# Fitting a minibinder to a ubiquitin Mut7-C domain-containing protein

How do you grip a surface where oily side chains sit beside charged groups and exposed backbone? A partner has to cover the greasy parts without leaving polar atoms cut off from water. That is the problem posed by our target, a ubiquitin Mut7-C domain-containing protein from Thermosediminibacteraceae.

Here is the target: MTKFIGHGMLEIYSKELHIAGEEKLSNVVRFLNIPENLQEHIVFIKGGKTLNDDDLIKDEDEVHFYIVPFGG

And here is our starting binder, a helical protein of 88 residues: SSSFAAQFESKYRNQKESPEDKKAAKEVVKSLEEKGLKVDTSGIDLDSLSAEAVIKLMKVIAKKAKTSEEPEILYKAHDRLGNVLESQ

Backbone model:
């Protein structure tokens, strides 16, 4: 299972997903059910580094995400 | 900037000053410096007890995180400051 761990006000959107093989971050994020008005203010972190939309996510990954009101 | 950013800043702009905000801001700056992540506080009055200082620090940290080799540490610090504002 891939763990998506939300922080602060995003904690309620934390979720575990099954990913077969590899998927782009952008393809997986839509399953987190995050309100559209918040999505441009979220940064995703894997292994201490910021992820981009095209970065690949695998089933054993742990992805943290944070709200950043002042830019993304 | 988006309406969420404007709403966040407006919500906390007039919040009462508190010793907890001053303590949190100074602790975050000290912790980042100890990890080699110096942030530019030259425009920030860290001795004030204002939400304005905390918001300014959050902006500086977020800006640095966009180009840092240690973005997670900076986003965690930003998150800590945001949680302090929300707890007041």

Every structure and binding effect we discuss is predicted by computer, and none is measured at the bench. Each round mutates the incumbent, the best design so far. Mutations are always in the binder, and I will flag the target's residues as we meet them.

## Round 1

We begin with Ala5 to Ile and Asp79 to Gln, and the design ranks worse. In helix 1, isoleucine presses against the target's His41, Pro69 and Phe70, which alanine only grazes. In helix 4, position 79 trades target Tyr66 for His7. Added bulk or lost charge could be responsible, and we keep the starting design.

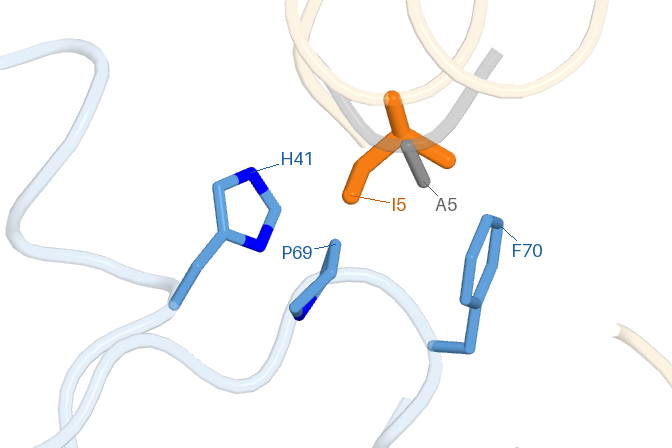
Ala5 to Ile beside target His41, Pro69 and Phe70, with the old side chain gray, the new one orange and target residues blue. Only one of the repeated predictions is pictured each time, with dashes for its possible hydrogen bonds; the text counts only contacts that most of the models share.

## Round 2

Phe8 to Met, Lys59 to Met and Asp79 to Asn together give a far poorer predicted binder. Both methionines still reach target Phe70, while Asn79 only skims target Tyr66 and its neighbors. Losing the ring at position 8 or either charge may contribute, but we cannot separate these effects.

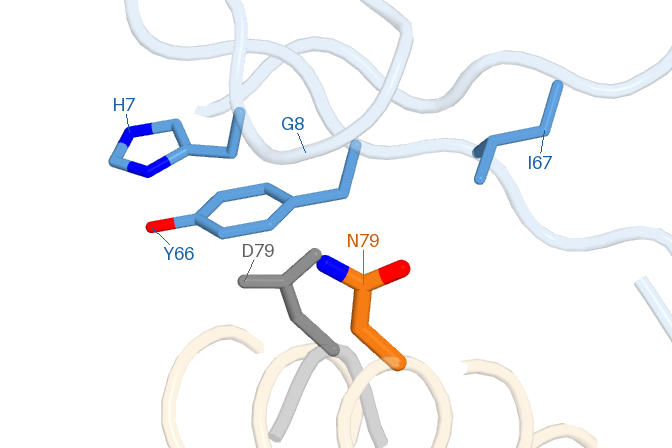
Asp79 to Asn, with target His7, Gly8, Tyr66 and Ile67.

## Round 3

Next come Arg13 to Lys and Gly82 to Val, which are predicted to boost binding. Position 13 has no lasting contact either way. Valine, however, reaches target Ile67 where glycine offers nothing, so it plausibly adds nonpolar burial and may steady helix 4. Both mutations carry forward into the new incumbent.

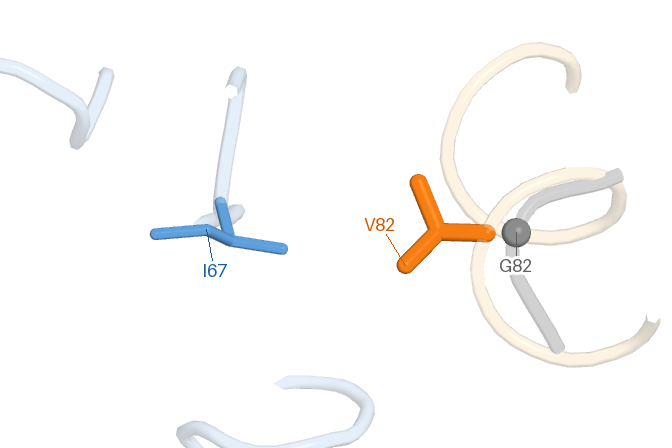
Gly82 to Val beside target Ile67.

## Round 4

With Lys76 to Glu and His78 to Asn, the ranking is essentially unchanged. Glu76 adds a hydrogen bond to target Tyr66, while Asn78 loosens the contact with target Val68. Gains and losses may cancel, or both may be small. The incumbent stays.

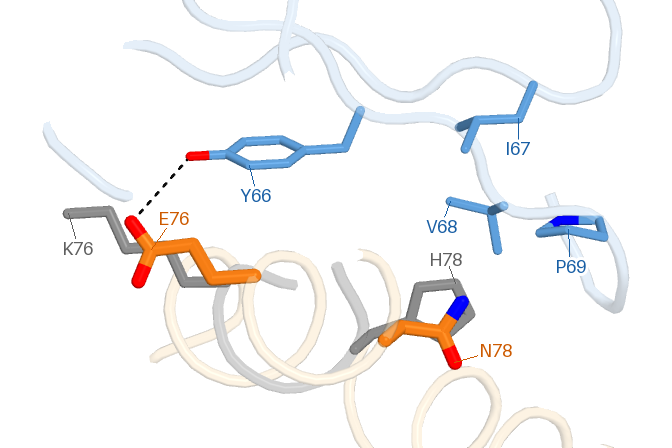
His78 to Asn and Lys76 to Glu, with target Tyr66, Ile67, Val68 and Pro69.

## Round 5

Phe8 to Leu and Val82 to Glu leave the design about as likely to bind, by the model. Leucine keeps the target's Pro69 and Phe70 and adds Met9, while glutamate only brushes target Ile67. So the valine contact seems dispensable in this combination. Neither mutation is kept.

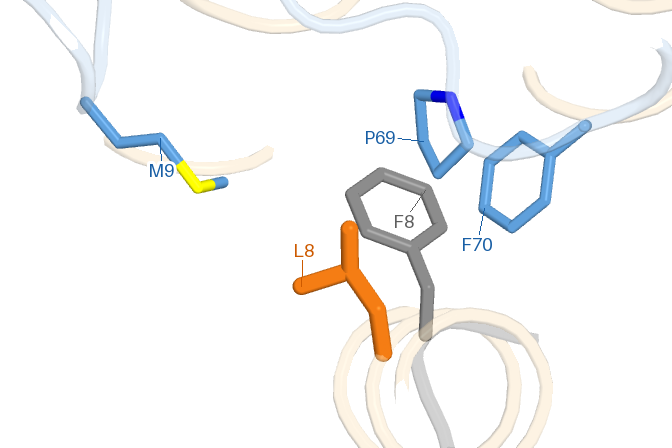
Phe8 to Leu near target Met9, Pro69 and Phe70.

## Round 6

Now take Tyr75 to Val and Glu86 to Tyr: this pair ranks far worse. Tyr75 spans Val43, Ile45, Tyr66 and Val68 on the target, whereas valine reaches only Ile45 and Tyr66. Tyr86 gains a hold on target Met9, but that probably cannot make up for uncovering part of a hydrophobic patch.

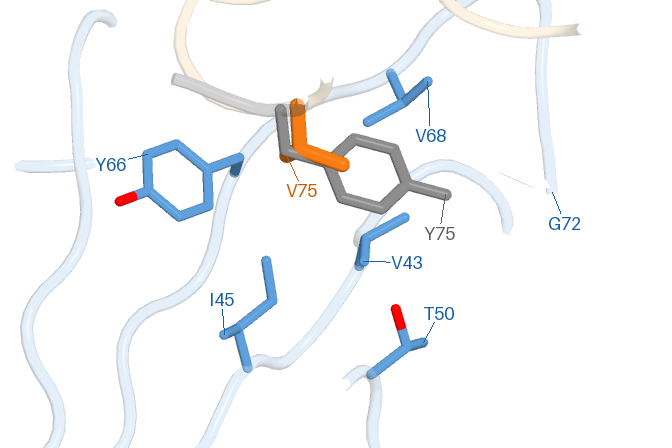
Tyr75 to Val, with target Val43, Ile45, Thr50, Tyr66, Val68 and Gly72.

## Round 7

The combination of Phe8 to Leu, Glu9 to Asp and Glu86 to Asp is computed to be unfavorable. Positions 8 and 9 keep their partners, including target Phe70, and position 86 loses a faint touch on target Met9. These contacts do not clearly explain the decline.

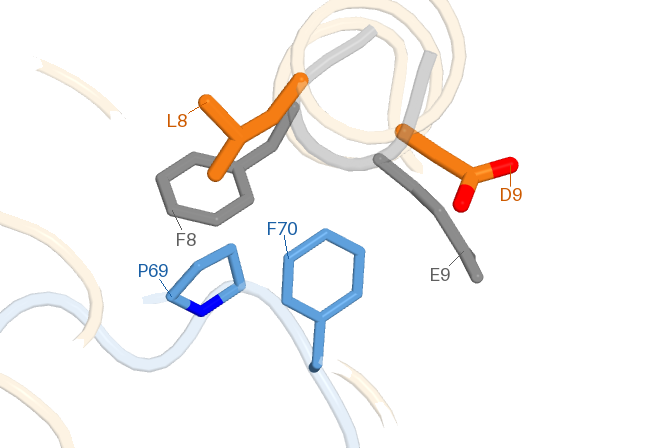
Phe8 to Leu and Glu9 to Asp beside target Pro69 and Phe70.

## Round 8

His78 to Gly with Asn83 to Tyr ranks about level with the incumbent. Glycine gives up target Val68, and Tyr83 loses asparagine's light contact with target Gly8. As in round 4, His78 looks replaceable, although we adopt neither change.

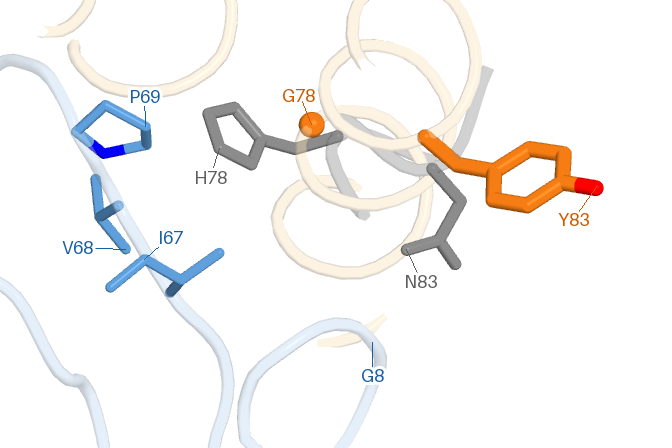
His78 to Gly and Asn83 to Tyr, with target Gly8, Ile67, Val68 and Pro69.

## Round 9

Glu9 to Gln and Lys66 to Arg make no appreciable difference to predicted binding. Glutamine rests on target Phe70 just as glutamate does, suggesting that this contact needs no charge. Arginine merely grazes the target's tail, Phe70 through Gly72. The incumbent holds.

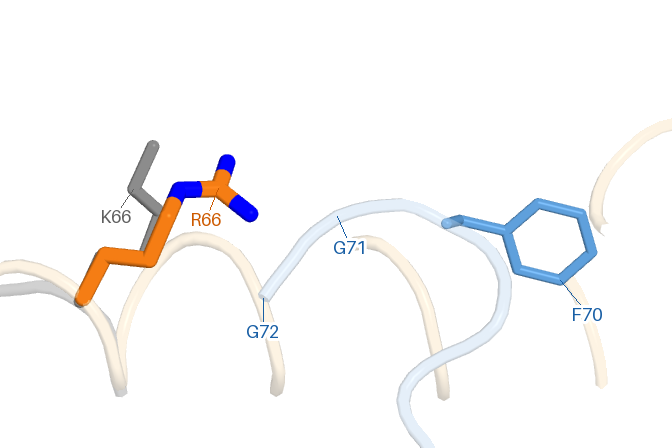
Lys66 to Arg near target Phe70, Gly71 and Gly72.

## Round 10

After Phe8 to Trp, Lys59 to Ala and Tyr75 to Ala, the design is far less likely to bind, by the model. No reliable bound arrangement emerges, so we can reason only from the old contacts. Stripping the ring from position 75 is a plausible cause, echoing round 6, but the other mutations both alter side chains that meet target Phe70.

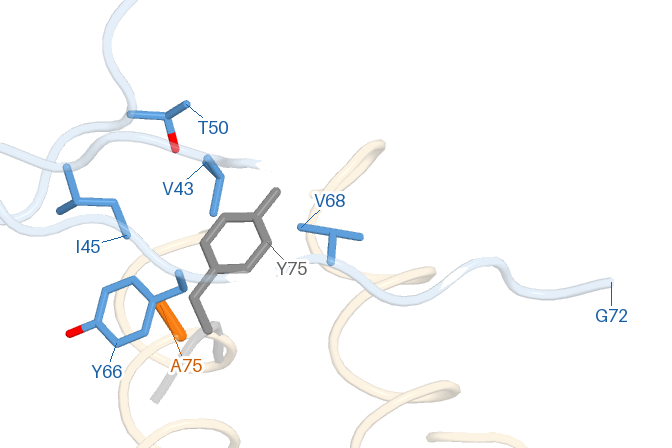
Tyr75 to Ala, with target Val43, Ile45, Thr50, Tyr66, Val68 and Gly72.

## Round 11

Ala25 to Gln, Ile61 to Val and Glu86 to Met produce a better predicted binder. Only position 86 touches the target: methionine settles against target Met9, which glutamate scarcely reaches. A flexible, nonpolar side chain probably suits that neighbor, though the other mutations could act through the fold. All three join the incumbent.

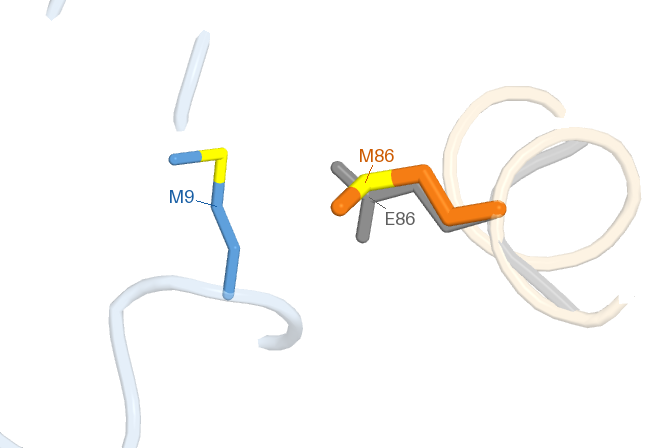
Glu86 to Met beside target Met9.

## Round 12

Glu9 to Trp, Glu69 to Asp and Met86 to Glu are predicted to diminish binding. Position 9 still meets target Phe70, and position 69 retains its backbone hydrogen bond with target Lys49. The visible loss is the close fit against target Met9, which supports a role for Met86 without isolating it.

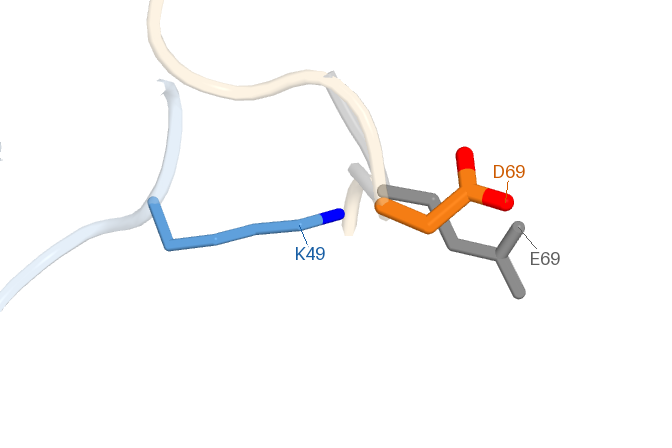
Glu69 to Asp beside target Lys49.

## Round 13

Ser1 to Asn and Pro71 to Tyr rank far worse, and the model cannot place the binder with confidence. In the incumbent, Ser1 makes backbone hydrogen bonds with target Glu40 and His41, and Pro71 lies against target Lys49. A bulky tyrosine may not fit where compact proline does, but either mutation could be at fault.

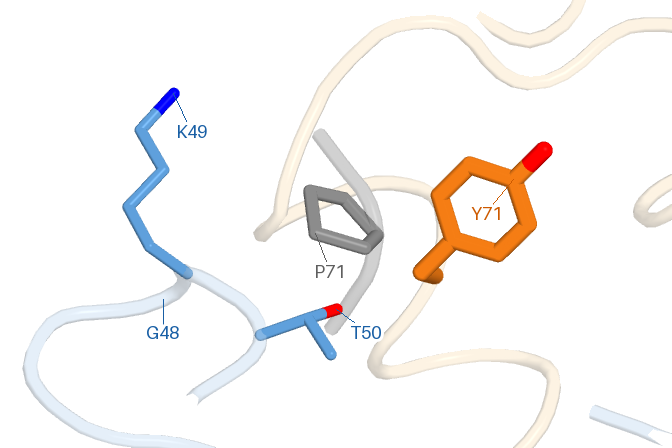
Pro71 to Tyr, laid onto the earlier design's pose, with target Gly48, Lys49 and Thr50.

## Round 14

Here we have Ala5 to Arg, Phe8 to Trp and Lys59 to Ile, computed to be strongly unfavorable. Ile59 stays on target Phe70, but positions 5 and 8 both lose it. My reading is that the larger side chains spoil the fit of helix 1 around that ring.

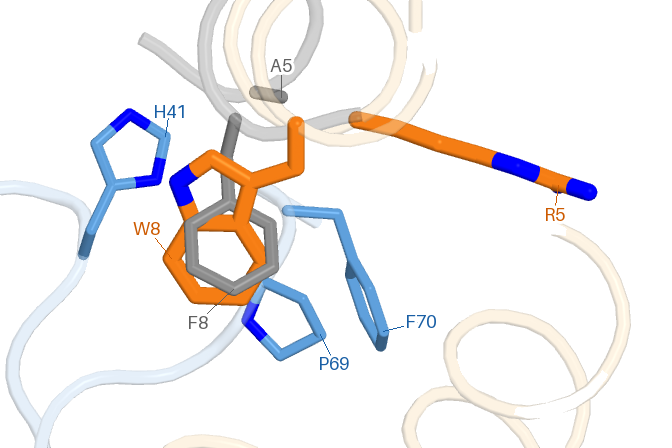
Phe8 to Trp and Ala5 to Arg, with target His41, Pro69 and Phe70.

## Round 15

Glu69 to Ile and Glu72 to Gln yield a much poorer predicted binder, with no dependable docking geometry. Beforehand, Glu69 has a backbone hydrogen bond with target Lys49, while Glu72 touches the target's Ile45 and Gly48 and hydrogen-bonds to its Tyr66. Removing both negative charges near that lysine may weaken the attraction.

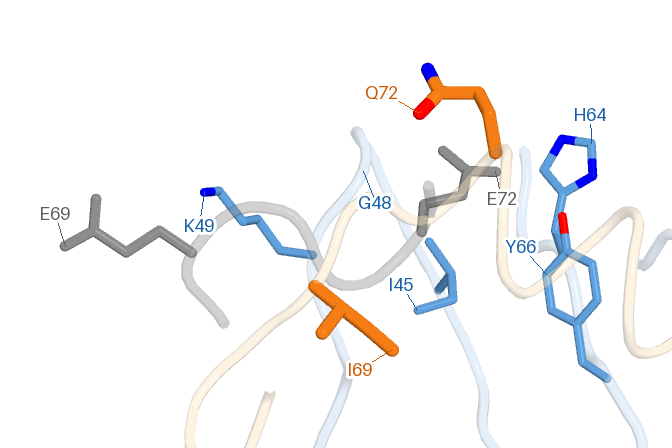
Glu72 to Gln and Glu69 to Ile, overlaid on the earlier design's pose, with target Ile45, Gly48, Lys49, His64 and Tyr66.

## Round 16

Ser1 to Met, Tyr75 to Glu and Met86 to Leu are predicted to diminish binding sharply. The binder's placement is too uncertain to read new contacts. I suspect position 75, where a charge replaces the ring covering target Val43, Ile45 and Val68, although the other mutations may contribute.

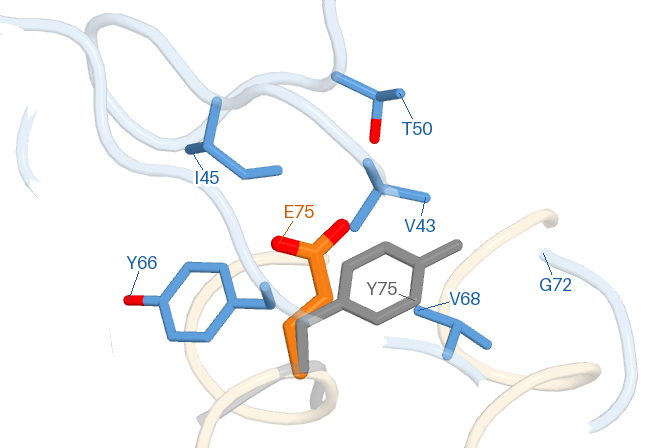
Tyr75 to Glu, superimposed on the earlier design's pose, with target Val43, Ile45, Thr50, Tyr66, Val68 and Gly72.

## Round 17

With Phe4 to Tyr and Met86 to Phe, the design ranks far worse. Phe4 nestles among the target's Met9, Leu38, His41, Ile67 and Pro69. Tyrosine loses target Met9, while Phe86 still touches it. A hydroxyl may be unwelcome in this largely nonpolar pocket, or the new ring at 86 may crowd it.

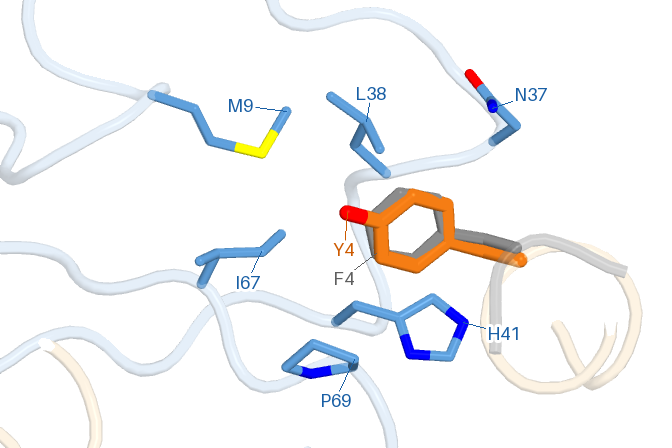
Phe4 to Tyr, with target Met9, Asn37, Leu38, His41, Ile67 and Pro69.

## What this target wants

The best design is the incumbent from round 11, carrying Arg13 to Lys, Ala25 to Gln, Ile61 to Val, Gly82 to Val and Glu86 to Met. It ranks far better than the start, and its interface is predicted with confidence.

Here is its sequence: SSSFAAQFESKYKNQKESPEDKKAQKEVVKSLEEKGLKVDTSGIDLDSLSAEAVIKLMKVVAKKAKTSEEPEILYKAHDRLVNVLMSQ

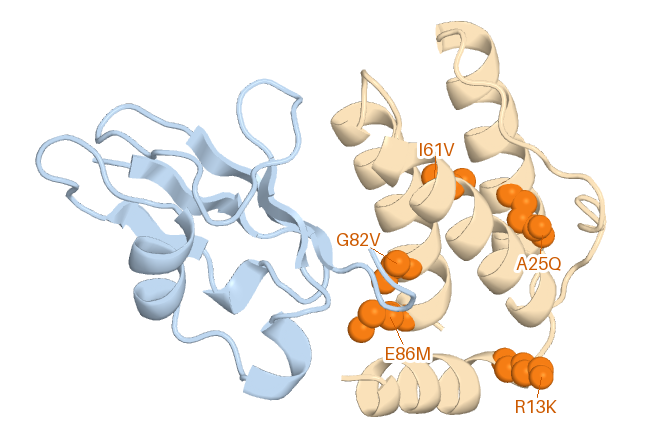
The final complex, with the target pale blue, the binder pale orange and side chains that differ from the start as orange spheres.

Because mutations always arrive in groups, our lessons about single positions are inferences. The predictions favor keeping the binder's aromatic anchors: Phe4 in the pocket by target Leu38, and Tyr75 across the target's strands. They also favor nonpolar side chains farther along helix 4, with Met86 against target Met9 and, less decisively, Val82 against target Ile67.

Around target Phe70, the favored binder has a small Ala5 and a hydrophobic Phe8, supported by Ile55, Met58 and Lys59. Near target Lys49, it keeps compact Pro71 and acidic residues at 69 and 72. Binder positions 66, 76, 78 and 83 appear more forgiving.

The changes to avoid, by these predictions, are shrinking or charging position 75, adding a hydroxyl at 4, adding bulk at 5, 8 or 71, and neutralizing 69 and 72 together.